# A minibinder against a bacterial stress-response A/B barrel domain protein

Target sequence: MRYICALLLASLLAGCATTQTKQPPKENAMIVHSVFFKLKHDKGSPAETGFLEKAAGLASIPGVGNFQVLKETSPKNHFAFGLSMEFADQAAYDGYNNHPEHVAFVQDIWLNEVEDFQEIDYVPLVK

Starting binder, 68 residues: DDLLTEEEYEEIGRELIELQRRGESRGYLVPILDKNGNYRNYTVLEFFAKMAKKFPNSEAQKEFAKFV

The site combined helical target residues, including Val103, Val106, Gln107, Trp110 and Leu111, with a strand running from Glu115 to Glu119. In the starting design, binder helix 2 placed Leu45 against target Val114, Glu115 and Phe117, while its Phe48 and Ala49 met target Leu111. From helix 3, Phe64 lay against target Leu111 and Phe117, and Ala65 against target Val106. Binder Arg26 formed a salt bridge with target Asp116.

All structures and effects described here were computed rather than measured, and real binding may differ.

## The binder's helices and neighbouring positions

The first candidate combined leucine 29 to methionine with glutamine 61 to leucine, and was predicted to bind more strongly. Binder position 29, in a loop, had no lasting target contact with either residue. In helix 3, Gln61 had only grazed target Gln107 and Leu111, whereas Leu61 settled against Gln107, and the backbone of binder Pro56 gained a hydrogen bond to that residue. Leucine may suit the nonpolar stem of the target's glutamine, although neither substitution was tested alone. Both were carried forward.

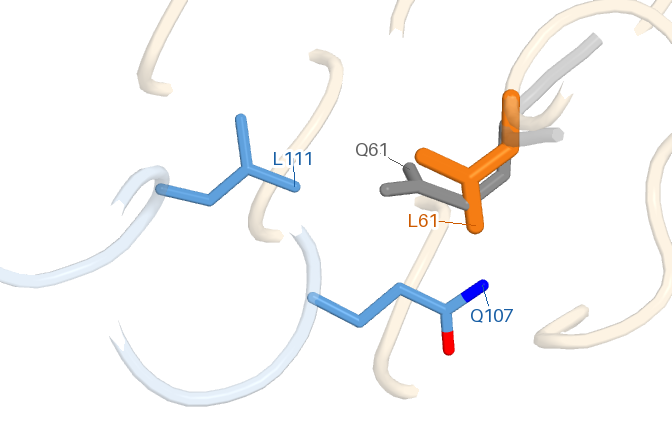
Glutamine 61 to leucine near Gln107 and Leu111, with the old side chain gray, the new one orange and target residues blue. Here and below, any dashes link polar atoms that lie close in one sampled model; a bond that most other predictions lack is treated as absent in the text.

Leucine 45 to histidine with lysine 66 to proline was likely, relative to the best design so far, to be very detrimental to binding. No reliable pose emerged. Leu45 had covered a largely nonpolar patch, and Lys66 had rested on target Asn97. Histidine is more polar than leucine and proline disrupts helices, so either could have been responsible. Neither was kept.

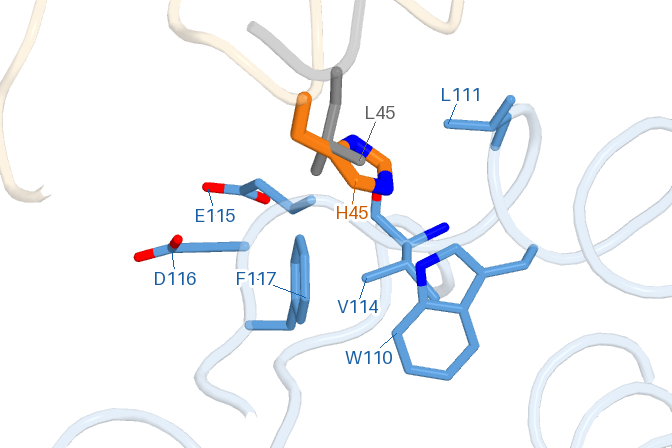
Leucine 45 to histidine among target Leu111, Val114, Glu115 and Phe117.

What phenylalanine 64 to leucine with phenylalanine 67 to tyrosine did, in the prediction, was sharply reduce binding. Binder Phe64 had spanned target Val106, Leu111 and Phe117, but leucine reached only Leu111. Tyr67 merely brushed target Phe117 and Glu119, where Phe67 had fitted closely. Thinner coverage of Phe117 was a plausible cause, and the pair was dropped.

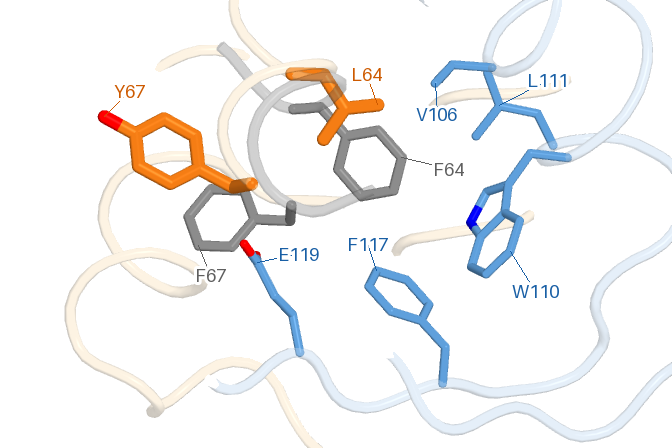
Phenylalanine 64 to leucine and phenylalanine 67 to tyrosine near target Val106, Leu111, Phe117 and Glu119.

With asparagine 41 to aspartate, the binder was expected to bind far less strongly. Neither side chain at this strand position held a target contact, yet the pose shifted, separating binder Leu45 from target Glu115 and binder Phe64 from target Val106. The added charge may have acted indirectly, but the contacts did not reveal how. Asn41 stayed.

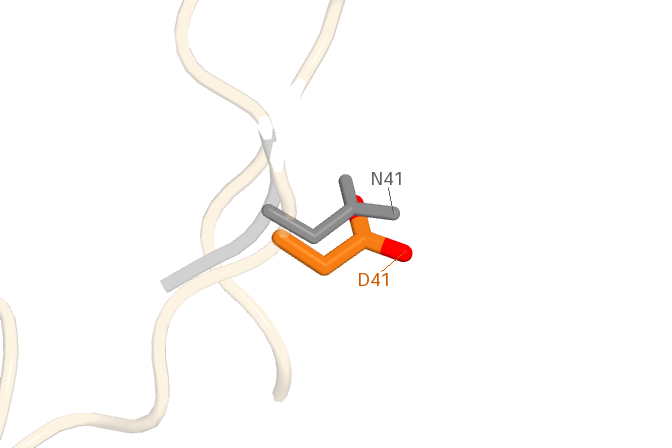
Asparagine 41 to aspartate, with no target residue near enough to draw.

## Helix 3, the C-terminus and their surroundings

Alanine 65 to valine was likely to be beneficial for binding. Alanine had touched target Val106, and valine kept that contact while also reaching target Val103. Its extra methyl groups probably filled nonpolar space between the two. This candidate became the best design so far, carrying Met29, Leu61 and Val65.

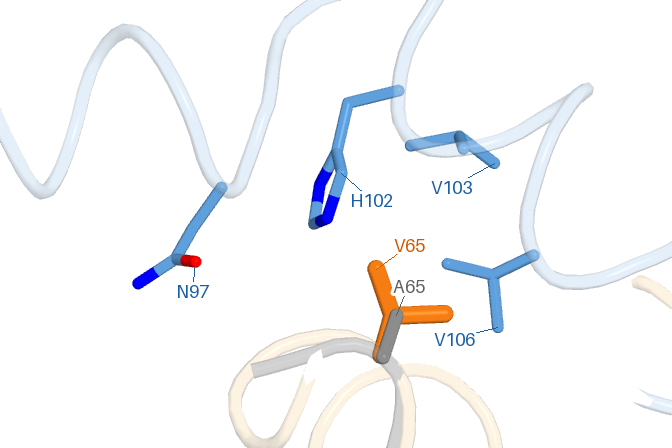
Alanine 65 to valine beside target Val103 and Val106.

The modelled effect of alanine 52 to isoleucine with leucine 61 to histidine was to cut binding steeply. Binder Ile52, in helix 2, pressed against target Gln107, which alanine had scarcely reached, and His61 added a hydrogen bond to it. However, the bond from the binder's Pro56 backbone disappeared. Crowding around Gln107 may have outweighed the new contacts. Both substitutions were discarded.

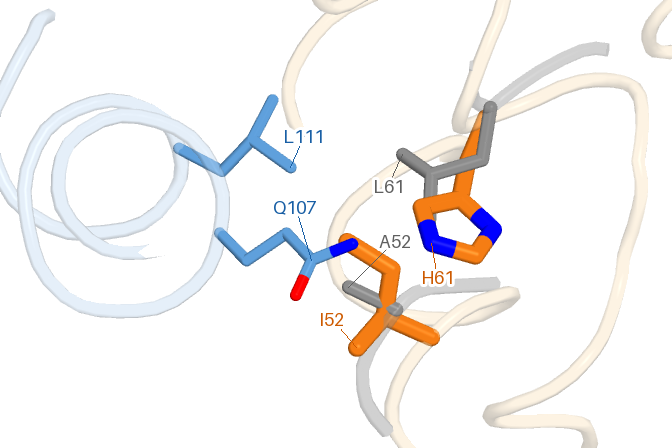
Alanine 52 to isoleucine and leucine 61 to histidine near target Gln107 and Leu111.

Given leucine 61 to asparagine and valine 68 to leucine, the binder was predicted to bind much more weakly. The short, polar Asn61 only skimmed target Gln107 and Leu111. At the C-terminus, Val68 had nestled against target Val106 and Trp110, with backbone hydrogen bonds to His33 and Tyr96. Leu68 retained these and added target His102 and Phe117, but binder Phe64 lost Val106. Looser packing at 61 or crowding at 68 could explain the result, and neither was adopted.

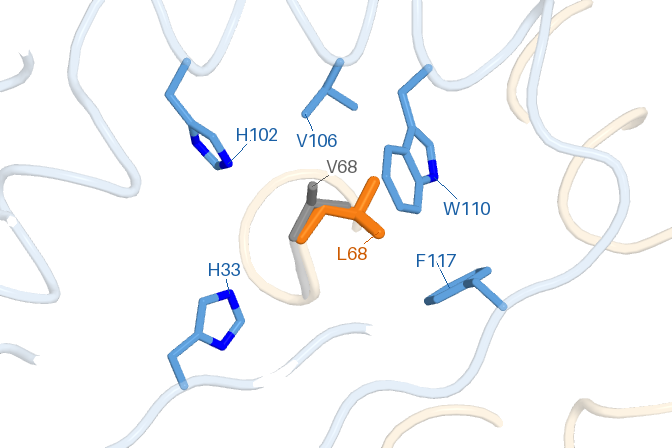
Valine 68 to leucine near target His33, Val106, Trp110 and Phe117, with the old binder laid onto the new pose.

Phenylalanine 64 to methionine with lysine 66 to isoleucine was likely to be severely detrimental to binding. The complex could not be placed with confidence. A flexible chain had replaced the central aromatic ring, and a branched nonpolar residue had replaced the lysine beside polar target Asn97. Their effects could not be separated, and the pair was set aside.

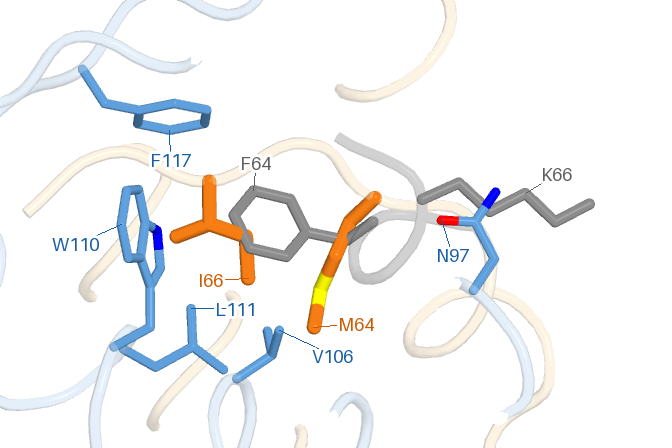
Phenylalanine 64 to methionine and lysine 66 to isoleucine near target Asn97, Val106, Leu111 and Phe117, with the variant laid onto the earlier pose.

What valine 68 to alanine did was reduce predicted binding. Alanine still touched target Val106 and Trp110, but its backbone traded target Tyr96 for His102 as a hydrogen-bond partner. Binder Phe64 again lost target Val106, and the Pro56 bond to target Gln107 vanished. Valine was retained, its size apparently helping to seat helix 3.

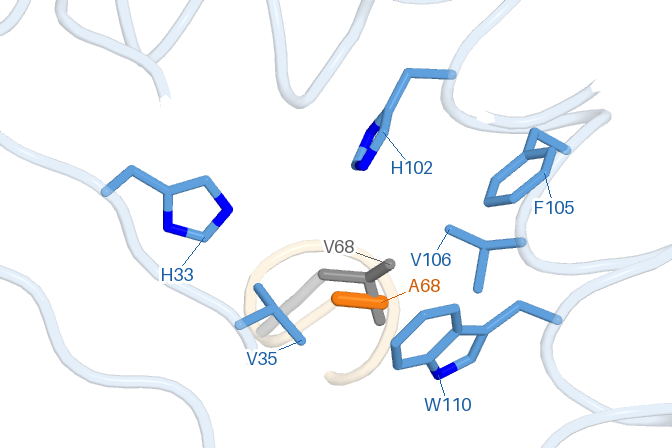
Valine 68 to alanine among target His33, His102, Val106 and Trp110.

After leucine 61 to methionine, the binder was expected to bind about as strongly. Methionine kept target Gln107 and extended to Leu111, while binder Ala52 also met Gln107. Either nonpolar side chain seemed adequate here, and Leu61 remained.

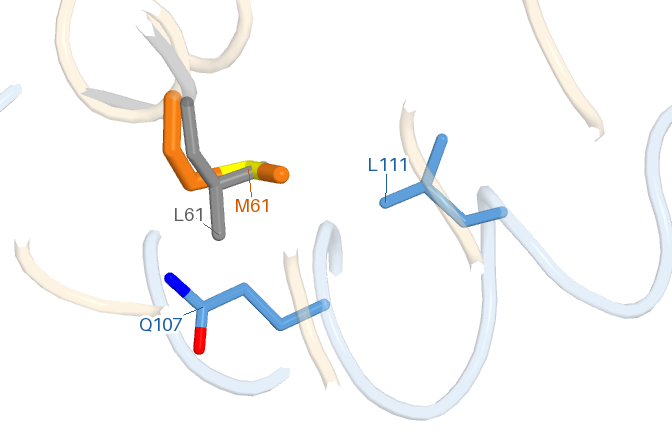
Leucine 61 to methionine beside target Gln107 and Leu111.

Tyrosine 39 to proline with alanine 60 to glutamine was likely to be neutral for binding. Neither the binder's strand position 39 nor its helix 3 position 60 engaged the target consistently, before or after, which may explain the tolerance. The pair was not carried forward.

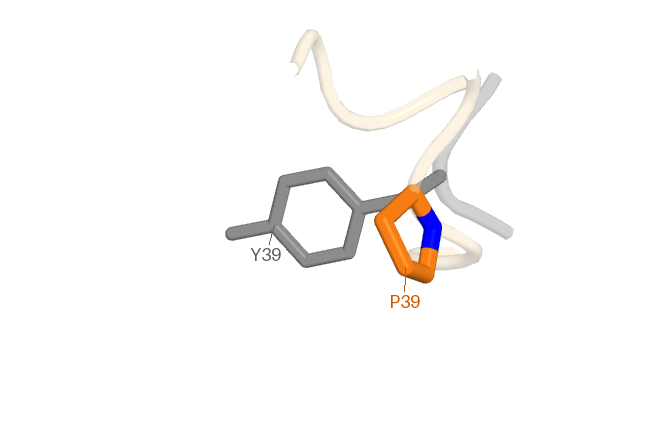
Tyrosine 39 to proline, with no target residue close enough to show.

The computed effect of phenylalanine 64 to serine with valine 65 to alanine was to weaken binding greatly. Ser64 made no persistent target contact, Ala65 lost target Val103, and the pose moved. Returning to alanine undid an earlier gain, while removing the ring probably left the nonpolar centre of the site poorly covered. Phe64 and Val65 stayed.

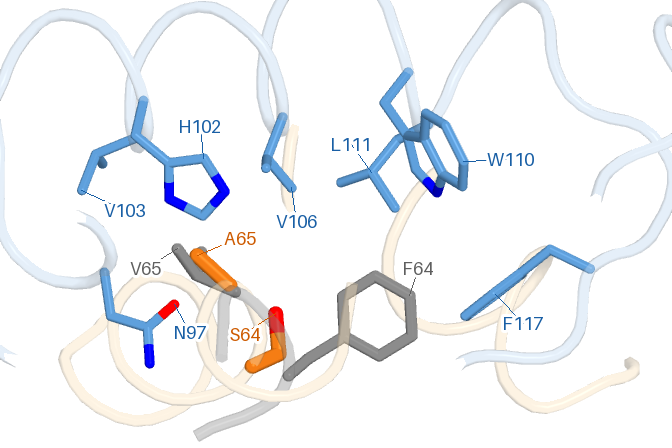
Phenylalanine 64 to serine and valine 65 to alanine near target Val103, Val106, Leu111 and Phe117.

## The loop and helix 2 along the target strand

With arginine 26 to phenylalanine, the binder was predicted to bind less strongly. Arginine had leaned on target Phe79 and paired with Asp116, whereas phenylalanine lay against target Phe117. Binder Phe64 gained target Trp110, and binder Phe67 gained Phe117 and Glu119, but this packing apparently could not replace the salt bridge. Arg26 was kept.

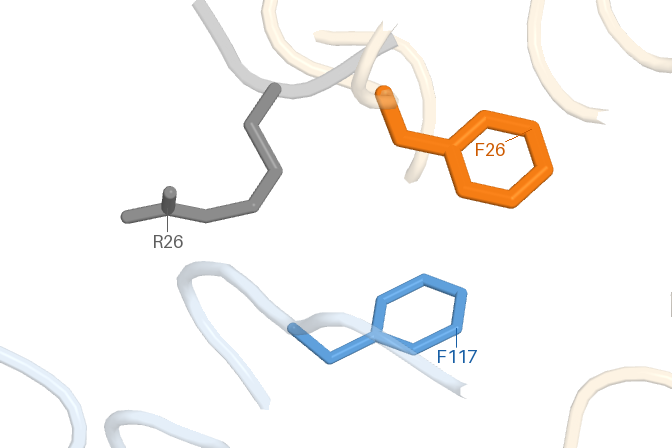
Arginine 26 to phenylalanine near target Phe117, with the old binder laid onto the new pose.

Leucine 45 to phenylalanine with alanine 49 to valine was likely to be detrimental to binding. Phe45 spread beyond leucine's contacts to target Trp110, Leu111 and Asp116, and Val49 stayed on target Leu111. The pose shifted, however, pulling binder Phe48 off Leu111 and binder Pro56 and Leu61 off Gln107. The combined bulk may have levered the binder away, and the pair was dropped.

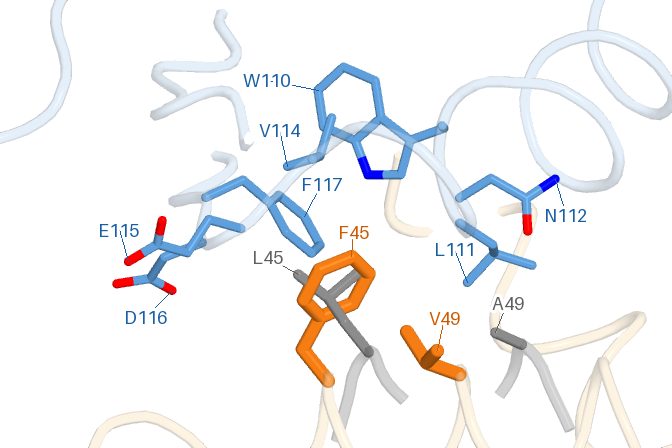
Leucine 45 to phenylalanine and alanine 49 to valine near target Trp110, Leu111, Val114 and Phe117.

What leucine 45 to aspartate did was drastically lower predicted binding. Aspartate kept target Phe117 but lost Val114 and Glu115. A carboxylate probably fared badly on a nonpolar patch bordered by the target's acidic Glu115 and Asp116. Leu45 remained.

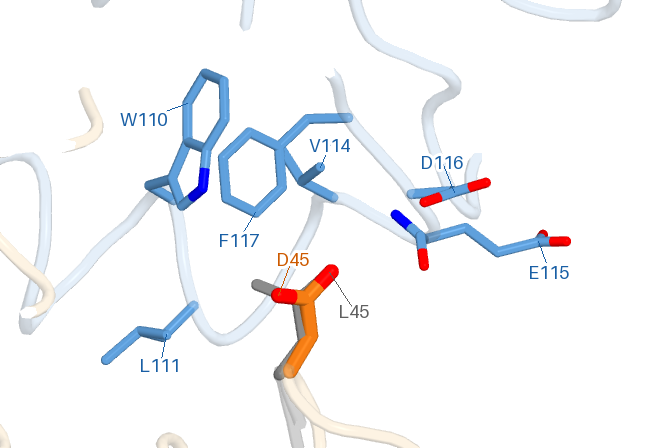
Leucine 45 to aspartate beside target Val114, Glu115, Asp116 and Phe117.

With leucine 45 to isoleucine and alanine 49 to leucine, the binder was expected to bind about equally well. Ile45 held target Val114 and Phe117 while exchanging Glu115 for Leu111, and Leu49 reached target Asn112 as well as Leu111. These aliphatic residues seemed to preserve the nonpolar fit, but were not adopted.

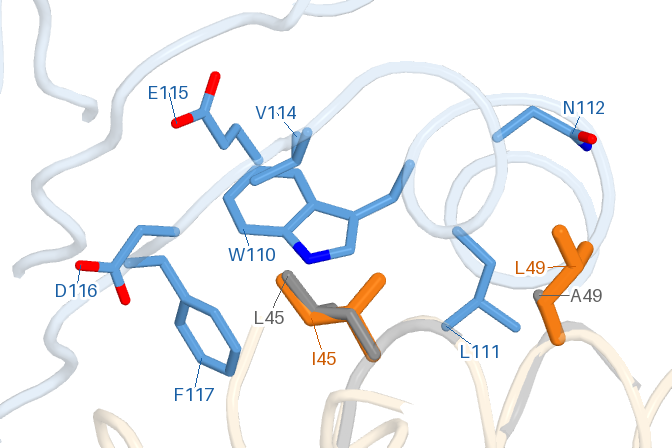
Leucine 45 to isoleucine and alanine 49 to leucine near target Leu111, Asn112, Val114 and Phe117.

## The assembled interface

The best design overall carried leucine 29 to methionine, glutamine 61 to leucine and alanine 65 to valine. It had a confidently modelled interface and was predicted to bind far better than the starting design.

Final sequence: DDLLTEEEYEEIGRELIELQRRGESRGYMVPILDKNGNYRNYTVLEFFAKMAKKFPNSEALKEFVKFV

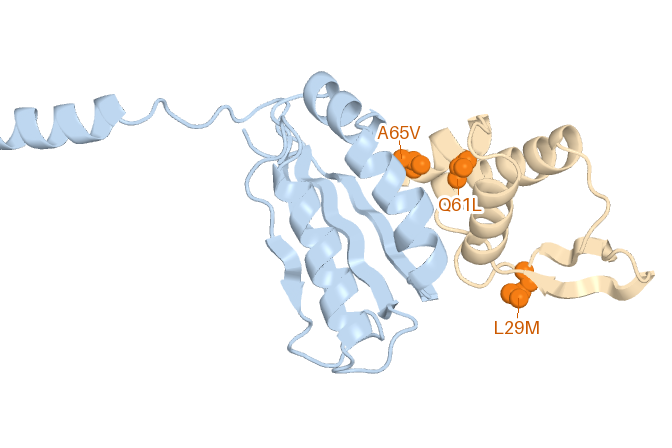
The whole final complex, with the target pale blue, the binder pale orange and the side chains that differ from the start as orange spheres.

The predictions favored close nonpolar coverage of target Val106, Leu111 and Phe117. On the binder, that meant leucine or a similar aliphatic residue at 45, leucine or methionine at 61, and valine at both 65 and 68, supported by Phe48 and Ala49. They also favored keeping Phe64, although it was only ever replaced alongside another substitution. At the edges, they favored binder Arg26 paired with target Asp116, and designs retaining binder Lys66 beside target Asn97.

They disfavored aspartate at binder position 41 or 45, phenylalanine at 26 and alanine at 68. Combinations that put polar residues at 61, or phenylalanine at 45 with valine at 49, also fared poorly. Added contacts did not ensure stronger predicted binding, particularly when existing ones were lost.